# Substitutions in a nanobody against a MurT ligase domain-containing protein

The surface covered by the binder is a largely helical patch on a MurT ligase domain-containing protein from Frisingicoccus sp. Its helices present aliphatic and tyrosine side chains among a few charged ones, and the adjoining loops are mostly polar.

Target sequence: MKNPLKNLFGKKEKISEQWPSEEKVDREVIGQWNIVTFYSMEKDPKRSEAVLKMIAEETEDCTVILMDYNQREQIQGSENVGFIYDAEYEYLCRSHIKQVITVGKRCYDYKMRCLLADVPEEQIDTAFQISDAAELVKLSEVKNICFVISPSTRFEVEQIRTKLTVRMKKGAVE

Starting nanobody (VHH) sequence: QVQLQESGGGLVQAGGSLRLSCAASGNIELFPIAGWYRQAPGKEREFVAAITSRGITVYADSVKGRFTISRDNAKNTVYLQMNSLKPEDTAVYYCASFLYQYWGQGTQVTVSS

Here is the predicted structure of the unmutated complex.
């Protein structure tokens, strides 16, 4: 476990990386865009739904990136994907939500759920590989880039955010 | 108490076709969403295709255009038509019910060159 800015209290830094017990939102301004991080929880459909409702109540045009699955889960006969189907993804059917990107090992499950919620297929982009996701973001069409994340996807999300930030800083110069 | 029963696997030459079937037994129905996953030796189980009761389908990029998922509502059965099979399609194929997390025991598909 290494936190580059947090583990220098001698050897015992106790700043907890505890996941928020409630829905939490962090905002970071980069150029003309906001990166908005919604702290969801894997296998928790009530929390996923609460996050989606918060996104539906935002006012700025946005891209929503769905990554609140369990990155460490092996897909096998005992796994439960109910959280994707038990939450109200119909909240994503709002005019300000210009794009939904489904990412990672559950990206096809998210895509199915969004289609069932009547999100227009042309608004859904899908990336199975983490490395492909940042390029899908339509930066010219939105102000907010909303990440929906879980504890186990934190580092994968950071990979996407880093690549996206490079694009944003180049766009901000112009 | 609910069991999903896969059938239709086997050995086939590259370029060939197979049709997999998945039927529920007991008192469960294939509910709004059912689909197929596969697992090759040494790899994680991966999504192949899914279909809803409304007929909406989704395919993994690796199988799109070659595989077709369908369902027979009267028989509560889901099918996977696999055409233009490649050696990389070799895997155990599992039928899954997404809402209740039921899985079949799997059917082996082996594609030889």
């Amino acid at each position: 476990m290494k936190n580059p800015l947090k583990n220098l209290f001698g050897k015992k830094e106790k700043i907890s990386e505890q996941w928020p017990s409630e829905e939490k939102v962090d905002r970071e301004v980069i150029g003309q865009w906001n990166i908005v991080t919604f702290y969801s929880m894997e296998k928790d459909p009530k929390r996923s739904e609460a996050v989606l409702k918060m996104i539906a109540e935002e006012t700025e045009d946005c891209t929503v990136i769905l990554m609140d699955y369990n990155q460490r889960e092996q897909i096998q006969g005992s796994e439960n994907v109910g959280f994707i189907y038990d939450a109200e993804y119909e909240y994503l059917c709002r005019s300000h939500i210009k794009q939904v990107i489904t990412v990672g090992k559950r990206c096809y499950d998210y895509k199915m759920r969004c289609l069932l919620a009547d999100v227009p297929e042309e608004q859904i982009d899908t990336a199975f590989q983490i490395s492909d996701a940042a390029e899908l973001v339509k930066l010219s069409e939105v102000k907010n880039i909303c990440f929906v994340i879980s504890p186990s996807t934190r580092f994968e999300v950071e990979q996407i955010r880093t690549k996206l930030t490079v694009r944003m800083k180049k766009g901000a110069v112009e | 108490q609910v069991q999903l029963q896969e059938s239709g696997g086997g050995l086939v030459q590259a370029g060939g076709s197979l049709r997999l079937s998945c039927a529920a037994s007991g008192n469960i129905e294939l509910f709004p969403i059912a689909g197929w996953y596969r697992q090759a030796p040494g790899k994680e189980r991966e999504f192949v295709a899914a279909i809803t009761s409304r007929g909406i389908t989704v395919y993994a990029d690796s199988v799109k255009g070659r595989f077709t998922i369908s369902r027979d509502n009267a028989k509560n059965t889901v099918y996977l038509q696999m055409n233009s099979l490649k050696p990389e399609d070799t895997a155990v194929y599992y039928c899954a019910s997404f809402l209740y997390q039921y899985w079949g025991q799997g059917t082996q598909v082996t594609v030889s060159s």

All structures and binding outcomes here are computational estimates, and none has been measured. Residues are numbered sequentially along each chain, without an antibody numbering scheme. Each round makes one or two substitutions in the parent sequence, meaning the best design so far, and is compared with it. The starting nanobody cannot be placed reliably on the target.

## Round 1: A50V+Y59H

For A50V+Y59H, predicted binding to the target is lower. Both substitutions lie in CDR2, where one enlarges a small side chain and the other exchanges a phenol for an imidazole. Neither design has a dependable pose, so contacts cannot explain the decline. The starting design remains the parent sequence.

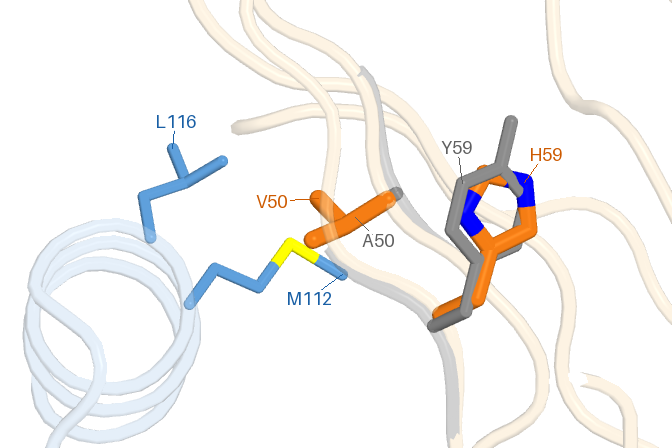
A50V+Y59H near target Met112 and Leu116, with the old binder laid onto the new pose, old side chains in gray, new ones in orange and target residues in blue. Dashes in these pictures mark polar contacts in a single prediction; only those that persist from model to model count as bonds in the text.

## Round 2: T57Y+L99G

Under T57Y+L99G, interaction with the target is predicted to be strongly favoured. The nanobody now adopts a well-defined pose, although its Tyr57 in CDR2 only grazes target Met112 and its Gly99 in CDR3 only grazes target Gly82. Such light contacts do not account for so large a gain, and the two effects cannot be separated here. Both substitutions are carried forward.

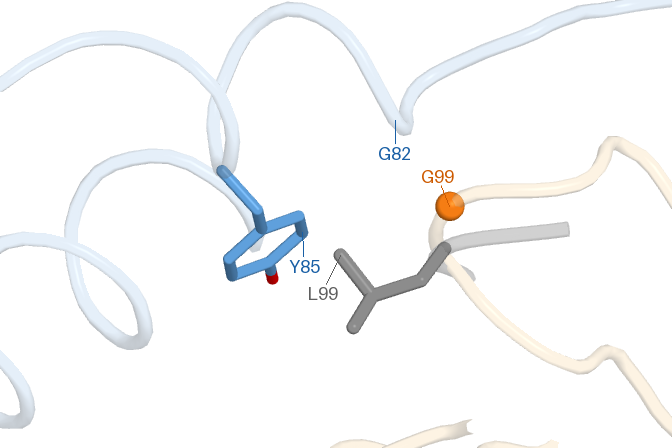
L99G beside target Gly82 and Tyr85.

## Round 3: I51T+T52I

Following I51T+T52I, computed affinity decreases sharply relative to the parent sequence. In the parent's CDR2, Ile51 lightly contacts target Met112 and Thr52 rests against target Leu116. Swapping the polar and hydrophobic side chains leaves no reliable pose. Either change could be responsible, and neither is kept.

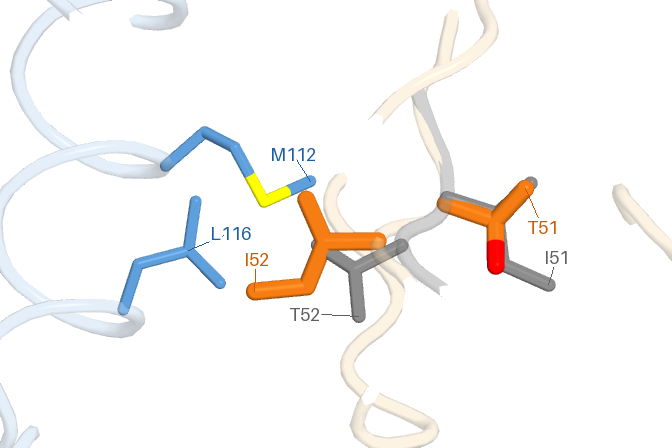
I51T+T52I laid onto the parent's pose, with target Met112 and Leu116.

## Round 4: I56F

For I56F, modelled binding is much lower. Binder Ile56, in CDR2, sits against target Leu115 in a pairing of two aliphatic side chains. Phenylalanine is also hydrophobic, yet the variant cannot be positioned with confidence. This suggests that shape matters here and that a broad, rigid ring fits poorly.

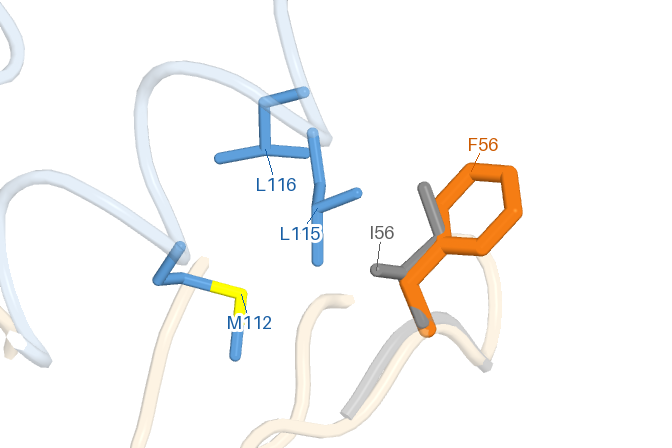
I56F laid onto the parent's pose, with target Met112, Leu115 and Leu116.

## Round 5: I56R

Under I56R, the interaction is expected to be strongly disfavoured. The defined pose is again lost, and with it the evidence of packing against target Leu115. A long, charged side chain is probably a poor partner for this nonpolar part of the helix, even with the target's acidic Asp118 in the vicinity. The binder retains Ile56.

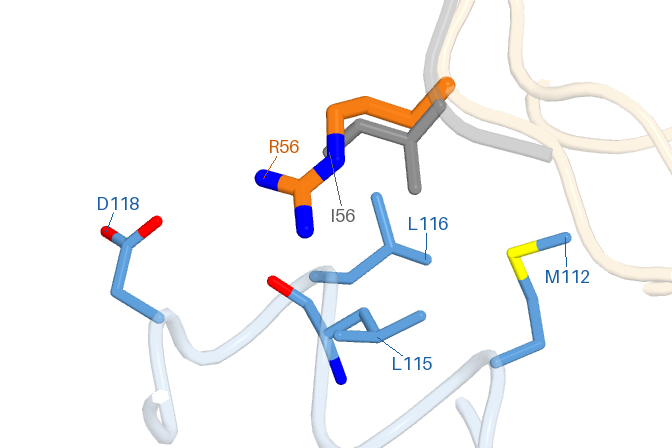
I56R laid onto the parent's pose, with target Met112, Leu115, Leu116 and Asp118.

## Round 6: Y59G+G99L

Predicted affinity decreases following Y59G+G99L. Binder position 59 makes only marginal contact with target Tyr108, whether it holds tyrosine or glycine. The restored Leu99 packs against target Tyr85, replacing glycine's faint contact with Gly82, and binder Arg45 gains a hydrogen bond between its backbone and that of target Ile75.

The added contacts therefore do not explain the outcome. Glycine at 59 may loosen the binder's local structure, or leucine at 99 may shift how CDR3 sits. The parent sequence is unchanged.

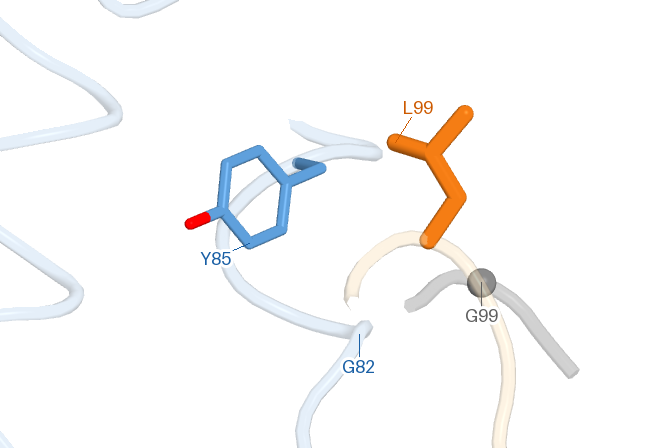
G99L beside target Gly82 and Tyr85.

## Round 7: I51L

For I51L, computed binding is lower. Both isomers just reach target Met112, so the contacts offer no explanation. Isoleucine branches closer to the backbone than leucine and may better support the conformation of CDR2. It stays in the parent sequence.

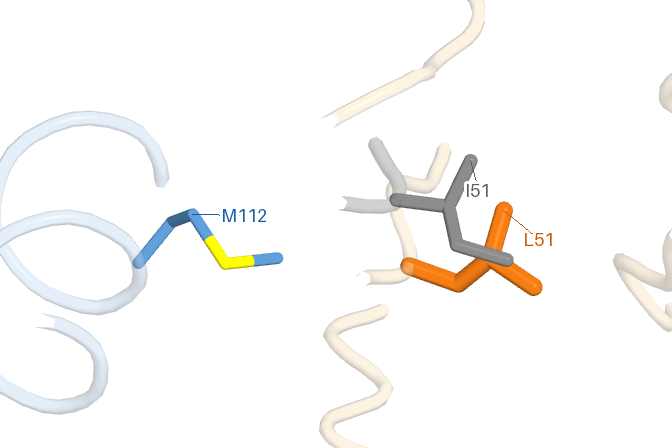
I51L beside target Met112.

## Round 8: T52I

Under T52I alone, the modelled interaction is strongly disfavoured. Binder Thr52 lies against target Leu116, whereas the isoleucine variant has no trustworthy placement. Although isoleucine seems a natural partner for leucine, its extra bulk or its lack of a hydroxyl appears costly here. This substitution could by itself account for the loss in round 3, and it is discarded.

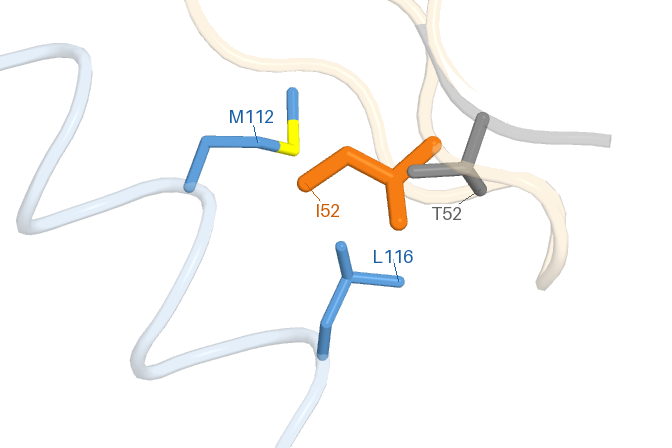
T52I laid onto the parent's pose, with target Met112 and Leu116.

## Round 9: Y57M

Following Y57M, expected affinity decreases. Binder Tyr57 skims target Met112, while methionine in its place makes no persistent contact. Elsewhere, binder Ile33 and Ala50 come to rest on Met112, and binder Arg45 forms a hydrogen bond to the backbone of target Gln76.

Against these gains, binder Asp61 loses a hydrogen bond to target Tyr108 along with its packing there. Tyr57 may thus act indirectly, by maintaining an orientation in which the framework meets Tyr108. It is retained.

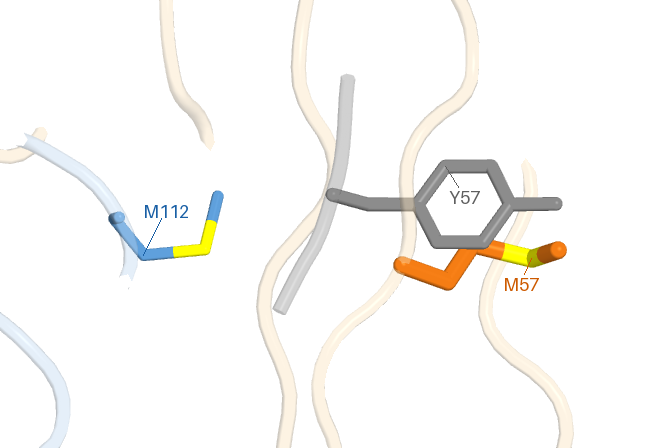
Y57M beside target Met112.

## Round 10: G99V

For G99V, predicted binding is much lower. Binder Gly99 lies at the edge of contact with target Gly82, and with valine the pose becomes uncertain. Since the larger leucine still allows a pose in round 6, size alone is an unlikely cause. Valine's branching next to the backbone may instead conflict with the shape CDR3 needs.

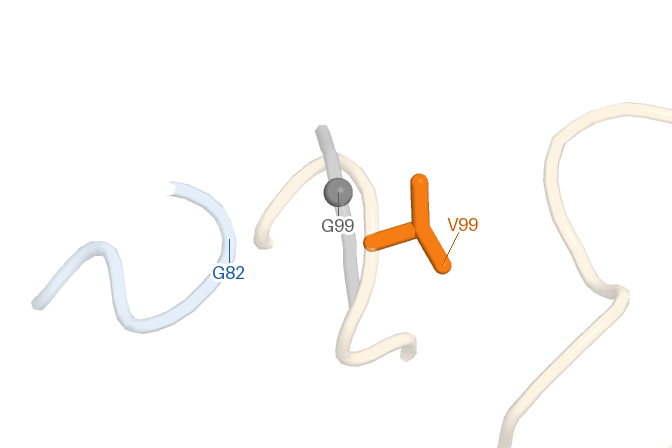
G99V laid onto the parent's pose, with target Gly82.

## Round 11: G99P

Under G99P, interaction with the target is predicted to be strongly favoured. The residue itself merely trades a glancing contact with target Gly82 for one with Tyr85. The larger changes occur around it: binder Tyr37 now packs against target Val81 and binder Phe98 against target Gly82, while binder Thr52 eases away from target Leu116.

Proline restricts the backbone, and it plausibly holds CDR3 in a shape that presents the neighbouring ring to the helix. A helical glycine has no side chain to obstruct such an approach. The G99P variant becomes the parent sequence.

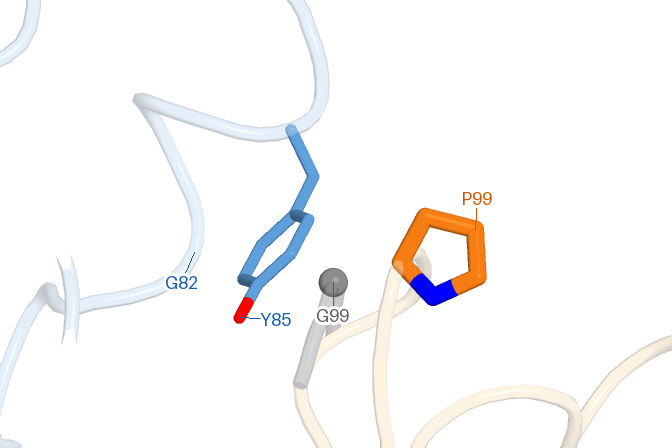
G99P beside target Gly82 and Tyr85.

## Round 12: I51F+F98T

Computed affinity decreases following I51F+F98T. Binder Phe51, like isoleucine, only brushes target Met112. In CDR3, Phe98 spans target Val81, Gly82 and Tyr85, and the smaller threonine gives up Gly82. Binder Thr52 regains its packing on target Leu116, but binder Val58 loses its own on target Lys111.

Reduced coverage of one helix or a shift of CDR2 along the other could underlie the decline. Neither substitution is carried forward.

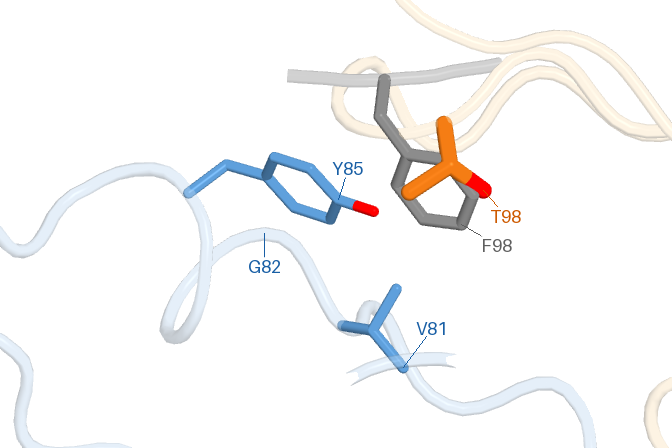
F98T beside target Val81, Gly82 and Tyr85.

## Round 13: T52S

For T52S, modelled binding is higher. Serine keeps the hydroxyl and drops a methyl group, making the same light contacts with target Met112 and Leu116 as threonine. The gain in contact appears at binder Ile56, which now also packs against Met112.

A smaller residue at 52 may let CDR2 settle closer to the helix, a reading consistent with the large penalty for isoleucine. T52S joins the parent sequence.

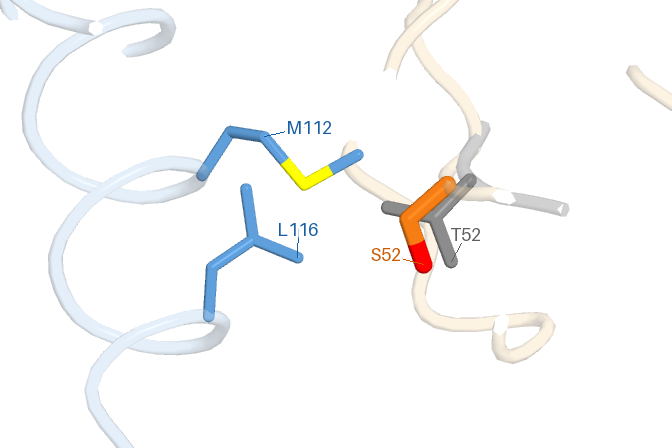
T52S beside target Met112 and Leu116.

## Round 14: R54L+P99S

Under R54L+P99S, the interaction is expected to be disfavoured. Binder Arg54, in CDR2, forms a salt bridge with target Asp118 and a hydrogen bond to the backbone of target Leu116. A leucine side chain can form neither and finds no lasting contact.

Ser99 grazes target Gly82, where proline grazes Tyr85 and Asp86. The packing that arrived with proline, of binder Tyr37 on target Val81 and binder Phe98 on target Gly82, also disappears. Both substitutions plausibly contribute, and both are dropped.

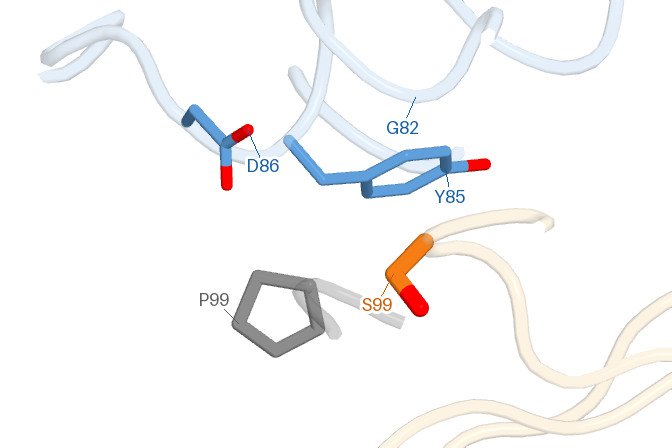
P99S beside target Gly82, Tyr85 and Asp86.

## Round 15: F98V

Following F98V, predicted affinity is roughly maintained. Valine keeps the packing against target Tyr85 but not against Val81 or Gly82. Binder Tyr37 also loses its packing on target Val81, as does binder Phe47 on target Asp109.

The contacts do not explain why these losses cost so little, although a hydrophobic contact with Tyr85 may be the main requirement at this position. With no clear gain, the parent sequence keeps Phe98.

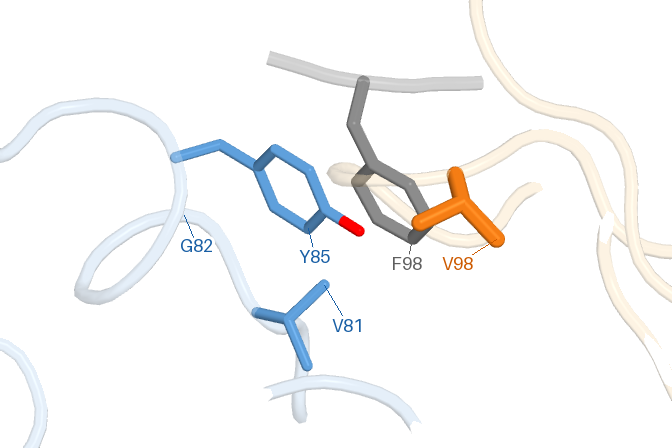
F98V beside target Val81, Gly82 and Tyr85.

## Round 16: I56G+F98L

For I56G+F98L, computed binding is lower. Binder Ile56 covers target Met112, Leu115 and Leu116, whereas glycine retains only a trace of contact with Met112, against which binder Ala50 now packs. Binder Leu98 rests on target Tyr85 alone.

Because valine at 98 is tolerated with the same reduced contact, removal of the Ile56 side chain is the likelier cause, though it is not tested separately. The pair is not kept.

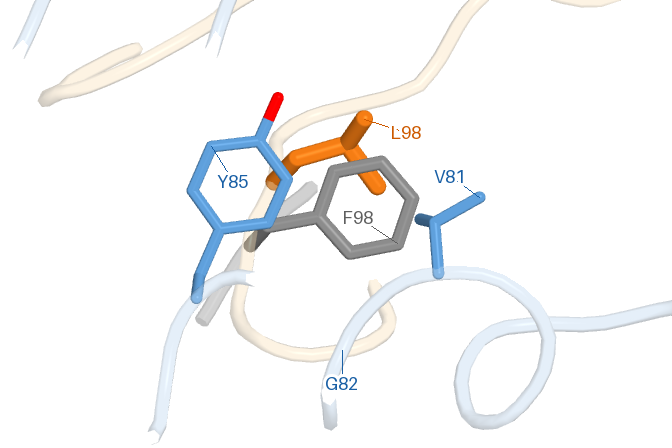
F98L beside target Val81, Gly82 and Tyr85.

## Round 17: V58Y+Q101K

Under V58Y+Q101K, the modelled interaction is strongly disfavoured. In the parent, Val58 of CDR2 nestles among target Tyr108, Lys111 and Met112, while Gln101 of CDR3 skirts target Ser78, Glu79, Val81 and Gly82. The variant has no reliable pose.

Tyrosine may be too large for the space valine occupies, but an effect of the added positive charge at 101 cannot be excluded. The parent sequence stands.

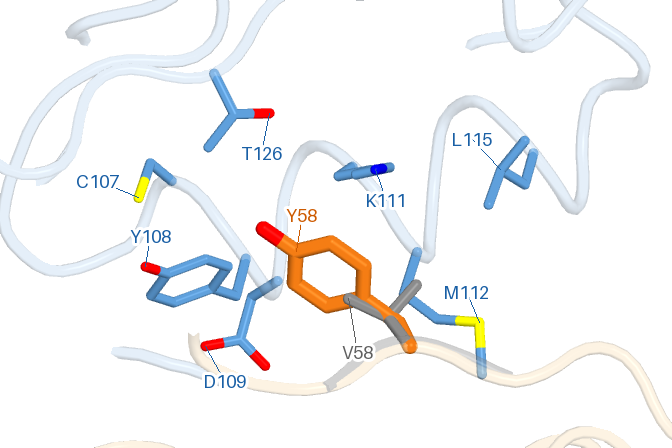
V58Y laid onto the parent's pose, with target residues including Tyr108, Lys111, Met112 and Leu115.

## Round 18: I33R

Predicted affinity decreases sharply following I33R. At this CDR1 position, arginine packs against target Tyr85 and Leu116 just as isoleucine does. Binder Tyr37 gains a hydrogen bond to target Arg106, and binder Arg45 gains packing on target Gln76. However, binder Tyr37, Phe47 and Phe98 lose their packing on target Val81, Asp109 and Gly82, respectively.

The same losses are tolerated with F98V, so they are unlikely to be the whole explanation. Placing a charge between two largely nonpolar target side chains may be the greater cost. Ile33 is retained.

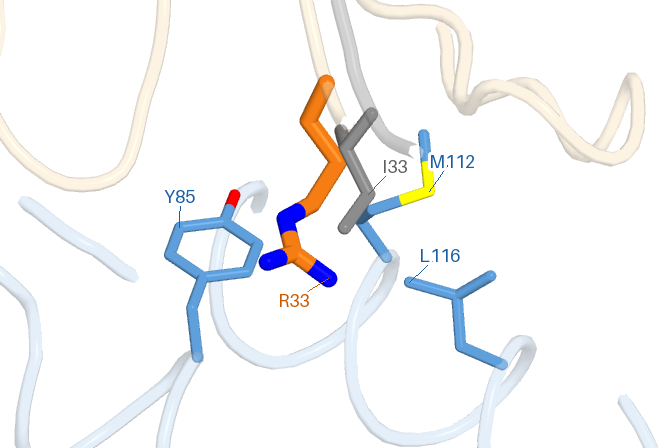
I33R beside target Tyr85, Met112 and Leu116.

## The design with T52S+T57Y+L99P

The best design overall is the one from round 13, with predicted binding far above that of the start and a confidently modelled interface. It carries T52S+T57Y+L99P, with position 99 reaching proline by way of glycine.

Final sequence: QVQLQESGGGLVQAGGSLRLSCAASGNIELFPIAGWYRQAPGKEREFVAAISSRGIYVYADSVKGRFTISRDNAKNTVYLQMNSLKPEDTAVYYCASFPYQYWGQGTQVTVSS

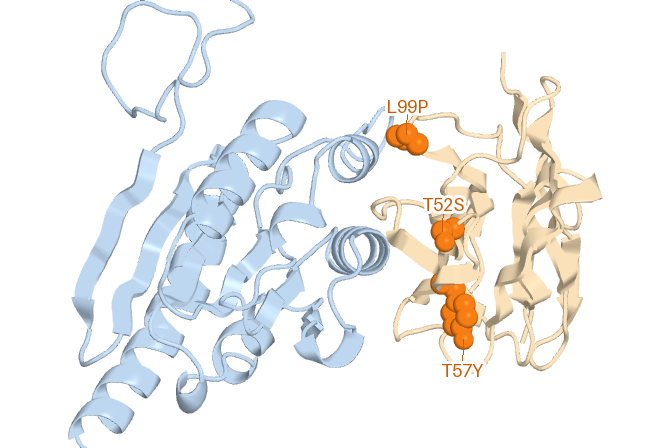
The whole final complex, with the target in pale blue, the binder in pale orange and the side chains that differ from the start as orange spheres.

## What this target wants from a binder

The predictions favour compact aliphatic side chains on the target's helices. Binder Ile33 bridges target Tyr85 and Leu116, binder Ile56 covers target Met112, Leu115 and Leu116, and binder Val58 fits among target Tyr108, Lys111 and Met112. Binder Phe98 lies across target Val81, Gly82 and Tyr85, although valine serves about as well.

Polar and framework contacts complete the modelled interface. Binder Arg54 and Glu44 form salt bridges with target Asp118 and Lys105, respectively. Binder Tyr37 and Asp61 hydrogen-bond to target Asp109 and Tyr108, and binder Phe47 and Ala60 also pack against Tyr108. None of these binder residues is substituted alone, so their individual value is inferred from the structure.

Several preferred binder residues make little contact and probably act through shape: a rigid proline at 99, a small serine at 52, tyrosine at 57 and isoleucine at 51. The predictions argue against arginine at 33 or 56, phenylalanine at 56, isoleucine at 52 and valine at 99. Less certainly, because the evidence comes from paired substitutions, they also argue against a large ring at 58, glycine at 56 and removal of the charge at 54.